Scientist: The target is the 37S ribosomal protein Mrp17 from Taphrinales: MVLYELICLTRAQLTDTTVREIAKTAGATVINNGGVVRSIEDWGHRVLPKPIKKYQSKHDEARYFLMRFDTNPRVQKDLSLTIKLDPRVLRHSVVKLGERLDQIQLHKQPGS

The starting binder is this nanobody: EVQLVESGGGLVQAGGSLRLSCVASGITISNSIMAWYRQPPGNERDWVATINDGKAQYADSVKGRFTVSRDNAKNTLYLQMNSLEPEDTATYYCWDLDFWIWGQGTLVTVSS

Where do they meet?

Colleague: Every structure and outcome here comes from a computer model's assessment of the interface, not from measurement. Numbering is sequential along each chain, without an antibody scheme.

The site spans a target helix, including V19 through N32, and the neighboring strands. The binder's I33 in CDR1 and T50 and N52 in CDR2 meet the helix. Its framework residues Y37 and W47 lie against target V36 to R38, while W95, L97, D98 and W100 in CDR3 together reach both helix and strands.

Scientist: What does T50S do? The binder's threonine rests against target I31.

Colleague: The candidate ranks far lower than its parent, the starting design, and has no reliable bound pose. Serine keeps the hydroxyl but lacks the methyl group, so that small piece of packing, or threonine's branched shape, probably matters.

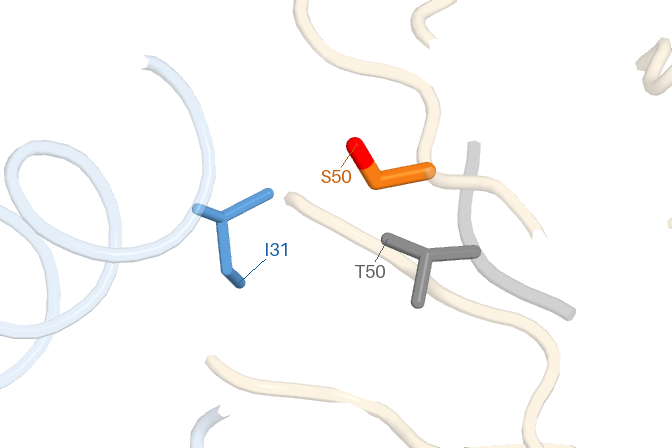
T50S is shown with the old side chain gray, the new one orange and target I31 blue. The close-ups each come from a single predicted structure, whose polar contacts are dashed; the text counts only contacts that most of the models share.

Scientist: And W95M+W100N? Binder W95 touches target V37 and I40, and W100 touches V19, R20, A23, I40, D42 and F65.

Colleague: Predicted binding is greatly reduced, with no trustworthy placement. Removing two large rings may cost too much buried surface, but this pair cannot tell us which substitution is responsible.

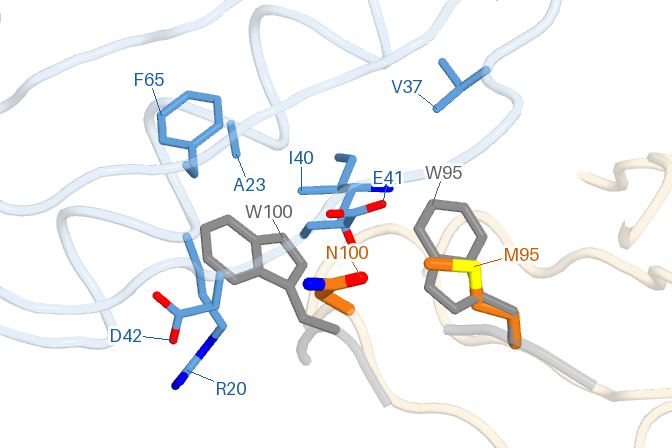
W95M+W100N is overlaid on the parent's pose beside target R20, A23, V37, I40, E41, D42 and F65.

Scientist: What about W100D alone, at that same broad patch?

Colleague: It underperforms badly in silico, and its pose is uncertain. Aspartate is probably too small to span helix and strands as tryptophan does, and it brings a negative charge near target D42.

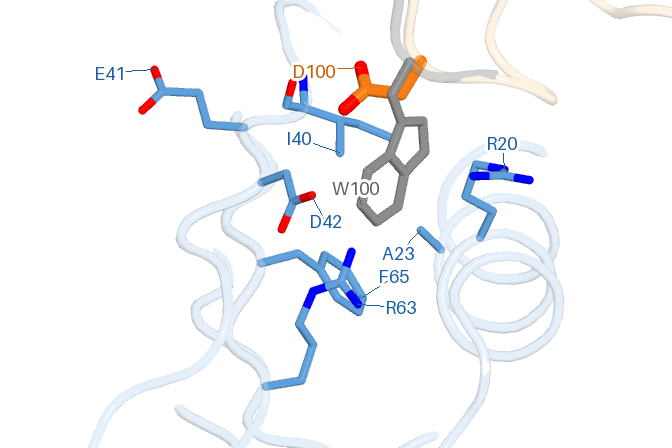
W100D is overlaid on the parent's pose beside target R20, A23, I40, E41, D42, R63 and F65.

Scientist: How does I33R+Q57Y fare? Binder I33 sits against target A28, while Q57 in CDR2 only grazes I31, G34 and G35.

Colleague: It is predicted to bind much worse, and no convincing complex emerges. A long, charged arginine may suit that nonpolar stretch of helix poorly, although the tyrosine could also contribute.

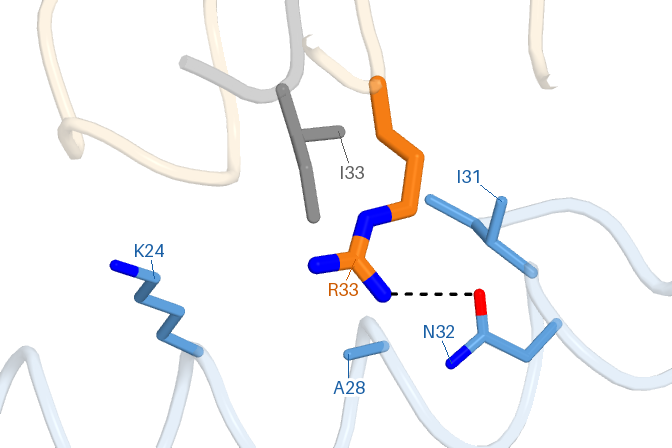
I33R appears with target K24, A28, I31 and N32.

Scientist: Binder D98 lies against target K24, forms a salt bridge with it, and has a backbone hydrogen bond to R20. What happens with D98W?

Colleague: That ranks far lower, so the starting design remains the parent. There is no dependable pose to inspect, but a bulky indole may be hard to accommodate beside those long target side chains.

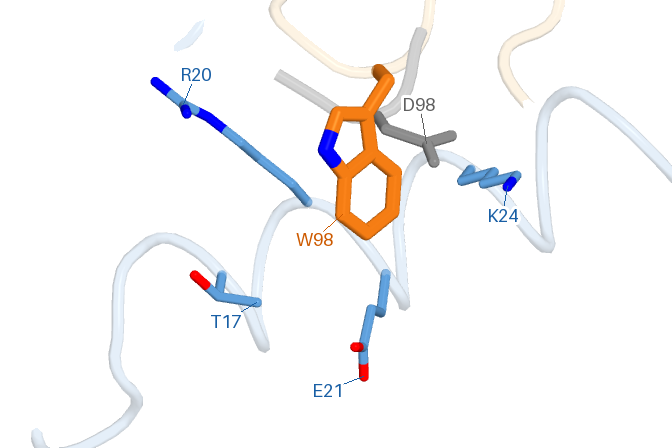
D98W appears with target T17, R20, E21 and K24.

Scientist: And N52Y+A56L in CDR2? N52 hydrogen-bonds to target N32, and A56 has no consistent contact.

Colleague: Predicted binding is improved, and this becomes the parent. Y52 lies across target K24, A28 and I31, while L56 makes no lasting contact. Elsewhere, binder Q57 gains a hydrogen bond to the backbone of target G35, and binder L97 reaches target V37. An aromatic ring covering the helix's nonpolar surface is a plausible explanation, though neither substitution is isolated.

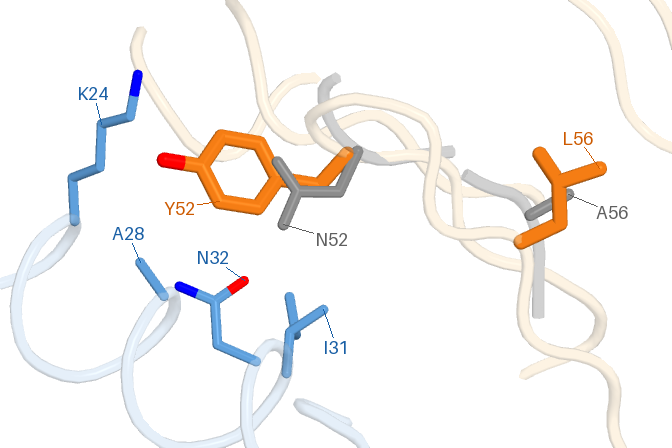
N52Y+A56L is shown with target K24, A28, I31 and N32.

Scientist: What about D98S+F99S? D98 still has its salt bridge, and its CDR3 neighbor F99 just brushes target R20.

Colleague: It ranks about level, and the parent stays. S98 keeps the backbone hydrogen bond to target R20 but loses K24, and S99 remains marginal. Other contacts shift: the hydrogen bond to target V37's backbone, for instance, passes from binder Y37 to T50. The salt bridge therefore looks dispensable here, perhaps because those shifts compensate.

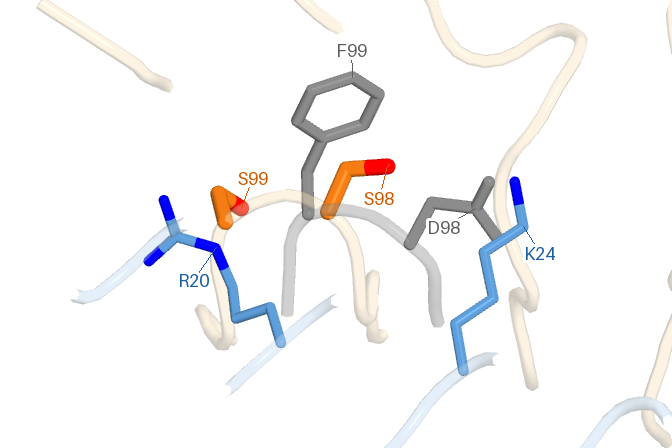
D98S+F99S is shown with target R20 and K24.

Scientist: Binder I33 and Y52 now both touch target K24, A28 and I31. What does I33R+Y52V do?

Colleague: The candidate ranks far below the parent and cannot be placed with confidence. Adding a charge and removing a ring probably disrupt that shared packing, in unknown proportions.

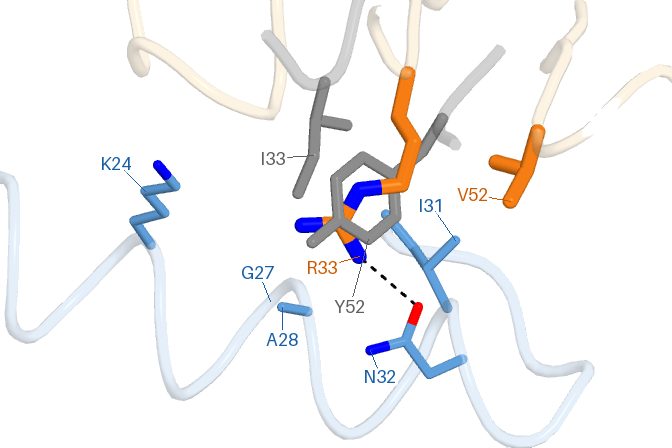
I33R+Y52V appears with target K24, G27, A28, I31 and N32.

Scientist: And I33F alone, starting from those same contacts?

Colleague: Predicted binding is essentially unchanged, and the substitution is not kept. F33 touches target K24, G27, I31 and V37. Binder W47, K55 and Q57 gain packing, while N31, Y37 and Q57 each lose a hydrogen bond, so the gains and losses may cancel.

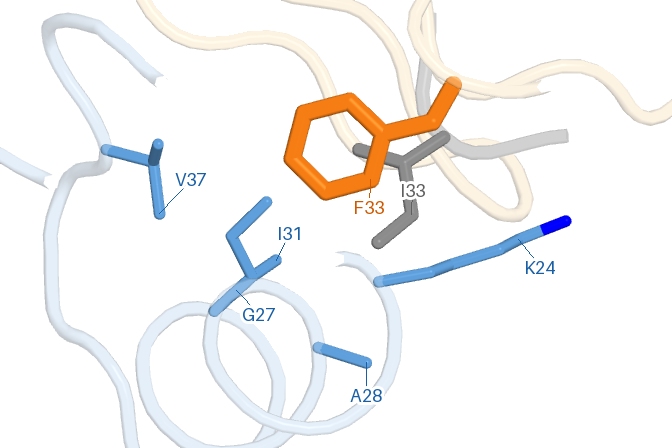
I33F appears with target K24, G27, A28, I31 and V37.

Scientist: How about S32N+D53Q? S32 in CDR1 skims target K24, and D53 in CDR2 has no regular partner on the target.

Colleague: It outperforms the parent in silico and replaces it. The new side chains are just as peripheral as the old. Binder K55 gains packing against target I31, and binder Q57 loses its hydrogen bond to that residue's backbone. These contacts don't clearly explain the gain.

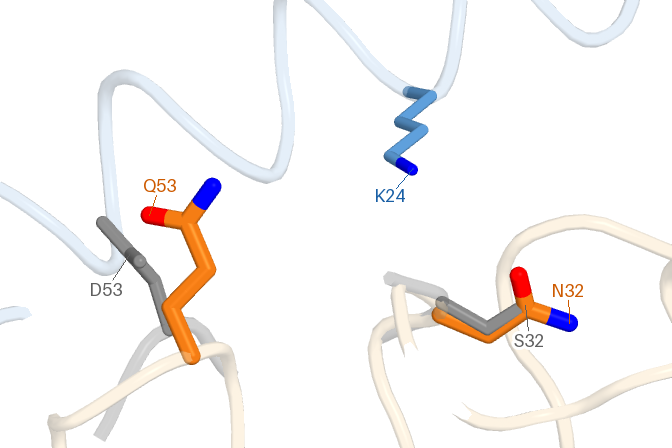
S32N+D53Q is shown with target K24.

Scientist: What about Y52R+Q57P? Y52 covers target K24, A28 and I31, and Q57 bonds to the backbone of target G35.

Colleague: Predicted binding falls sharply, leaving no credible pose. Arginine would put positive charge near target K24, while proline lacks glutamine's hydrogen-bonding amide and constrains the backbone. Either could account for the drop.

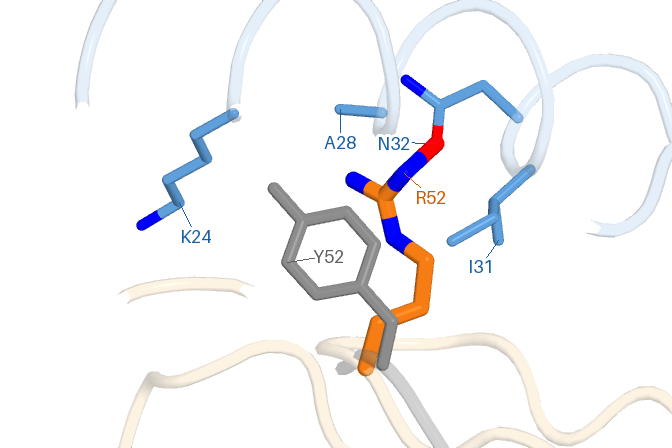
Y52R is shown with target K24, A28, I31 and N32.

Scientist: In this parent, binder I33 contacts target A28 and I31. What does I33E give?

Colleague: A much lower rank, with the binding geometry unresolved. This single substitution suggests that the position favors a nonpolar side chain, since burying a carboxylate against alanine and isoleucine is costly.

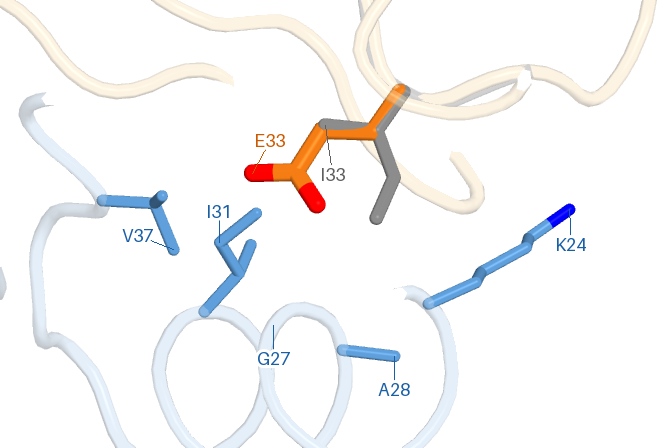
I33E is overlaid on the parent's pose beside target K24, G27, A28, I31 and V37.

Scientist: And I33Y+K55N? I33 has those same partners, and K55 in CDR2 leans on target I31 and N32.

Colleague: This candidate is predicted to bind far worse and finds no well-defined pose. Tyrosine may crowd the helix, but this pair alone cannot separate that from the change at 55.

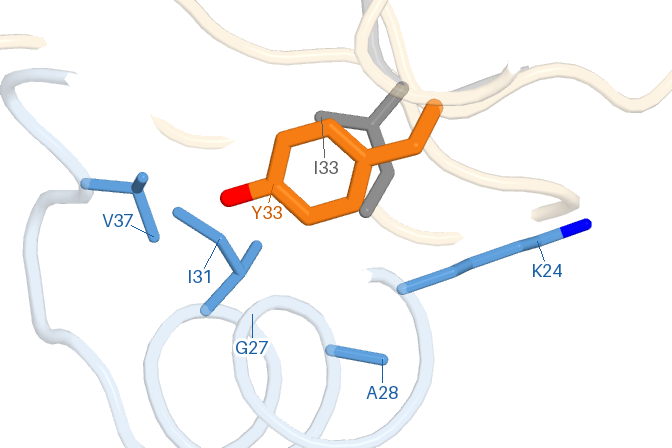
I33Y appears with target K24, G27, A28, I31 and V37.

Scientist: What if only that lysine against I31 and N32 changes, as K55T?

Colleague: The ranking hardly moves, and the parent keeps K55. T55 makes only glancing contact with target N32, so the lysine's packing seems to add little. That points toward I33Y in the previous pair, although asparagine need not behave like threonine.

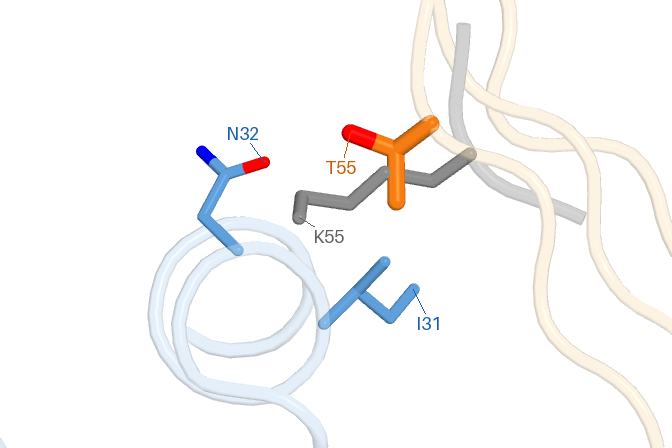
K55T appears with target I31 and N32.

Scientist: What does I33F do in the current parent, where the isoleucine meets target A28 and I31?

Colleague: Here it ranks far lower. F33 contacts target G27, I31 and V37, and binder Q57 gains packing on I31. However, binder N31 loses its backbone hydrogen bond to target K24, and binder L97 loses target V37. The same substitution is neutral before S32N+D53Q, so tolerance for the ring apparently depends on the surrounding loops. The contacts alone don't explain so large a difference.

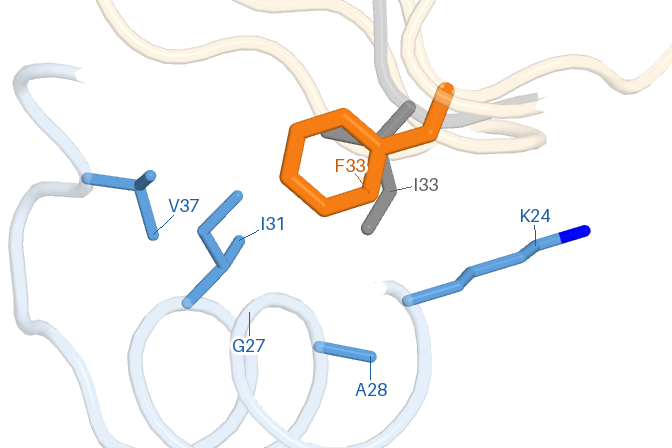
I33F is shown with target K24, G27, A28, I31 and V37.

Scientist: How about I33W+W100F, changing both that helix contact and the tryptophan spanning helix and strands?

Colleague: It underperforms heavily in silico, without a reliable pose. There may be too much bulk at 33, too little at 100, or both.

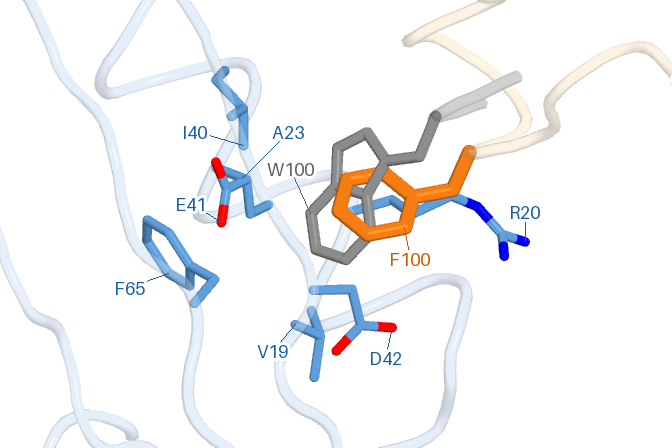
W100F is shown with target V19, R20, A23, I40, E41, D42 and F65.

Scientist: And F99Q, where the phenylalanine only brushes target R20?

Colleague: Predicted binding stays about the same, as does the parent. Q99 touches R20 just as lightly. Together with the earlier serine, this suggests that the position needs no aromatic ring.

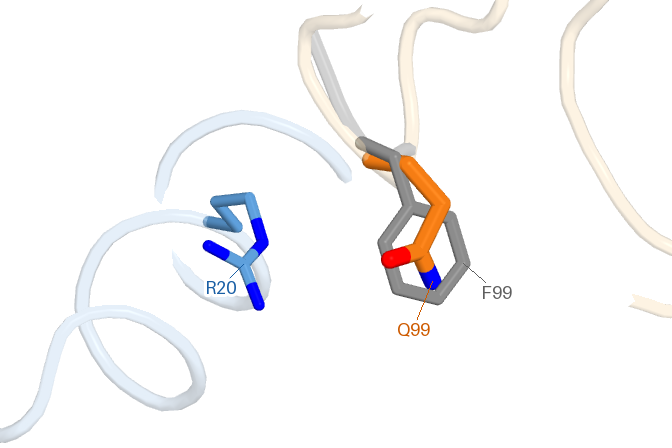
F99Q appears with target R20.

Scientist: What about D98Q+W100F? D98 engages target R20 and K24, and W100 still covers its original patch.

Colleague: It ranks much lower. Q98 hydrogen-bonds to target E21 and K24 in place of the salt bridge. F100 keeps target R20, A23, I40 and D42 but no longer reaches V19 or F65, and binder N31 loses its bond to K24. Since serine is tolerated at 98, the smaller ring is the likelier cause, though that remains an inference.

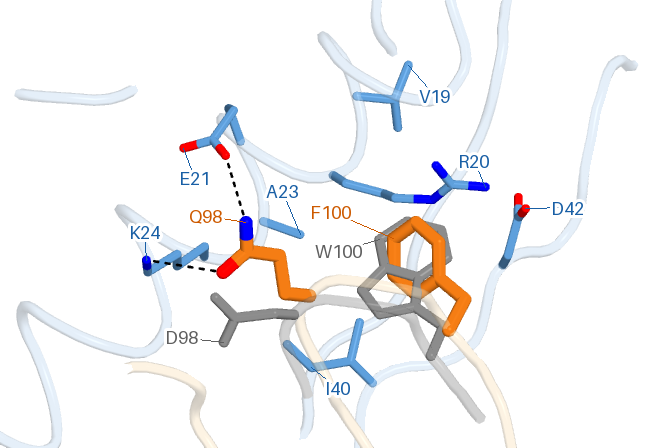
D98Q+W100F appears with target V19, R20, E21, A23, K24, I40 and D42.

Scientist: Binder W95 rests on target V37, S39 and I40. What does W95S do?

Colleague: Predicted binding is greatly improved, and this becomes the parent. S95 itself has no persistent target contact. Binder T50 gains a hydrogen bond to the backbone of target V37, W47 gains packing on target R38, and I33 shifts from target A28 to G27, while binder L97 gives up K24 and V37. The tryptophan may have been a wedge, whose removal lets the binder settle better against the strand.

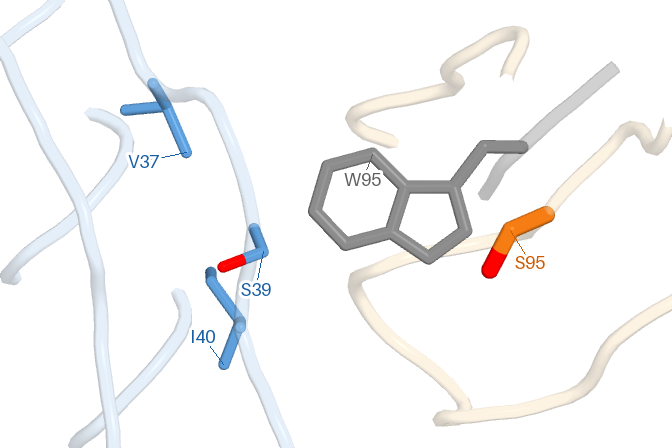
W95S is shown with target V37, S39 and I40.

Scientist: Which design is best overall?

Colleague: The one carrying S32N+N52Y+D53Q+A56L+W95S, which ranks far above the start and has a confidently predicted interface: EVQLVESGGGLVQAGGSLRLSCVASGITISNNIMAWYRQPPGNERDWVATIYQGKLQYADSVKGRFTVSRDNAKNTLYLQMNSLEPEDTATYYCSDLDFWIWGQGTLVTVSS

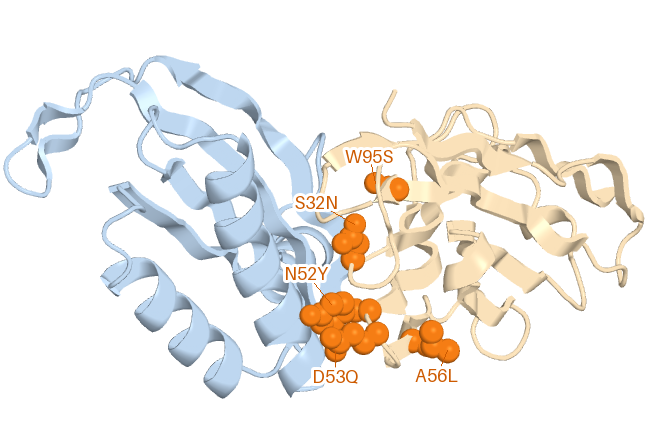
The final complex shows the target in pale blue and the binder in pale orange, with side chains that differ from the start as orange spheres.

Scientist: So what does this target want from a binder?

Colleague: The predictions favor tryptophan at binder position 100, reaching from target V19, R20 and A23 across to I40, D42 and F65. Along the helix from target K24 to I31, they favor a compact, nonpolar isoleucine at 33 beside an aromatic tyrosine at 52. The target backbone from G35 to R38 takes hydrogen bonds from binder Y37, T50 and Q57, with W47 packing alongside. At 95, a small serine is preferred to tryptophan even though it makes no steady contact.

Binder positions 55, 98 and 99 tolerate some small or polar replacements, and N32 with Q53 helps as a pair for unclear reasons. The predictions argue against charges or large rings at 33, serine at 50, tryptophan at 98 and shrinking the side chain at 100. They also warn against assuming that a substitution tolerated in one parent will be tolerated in the next.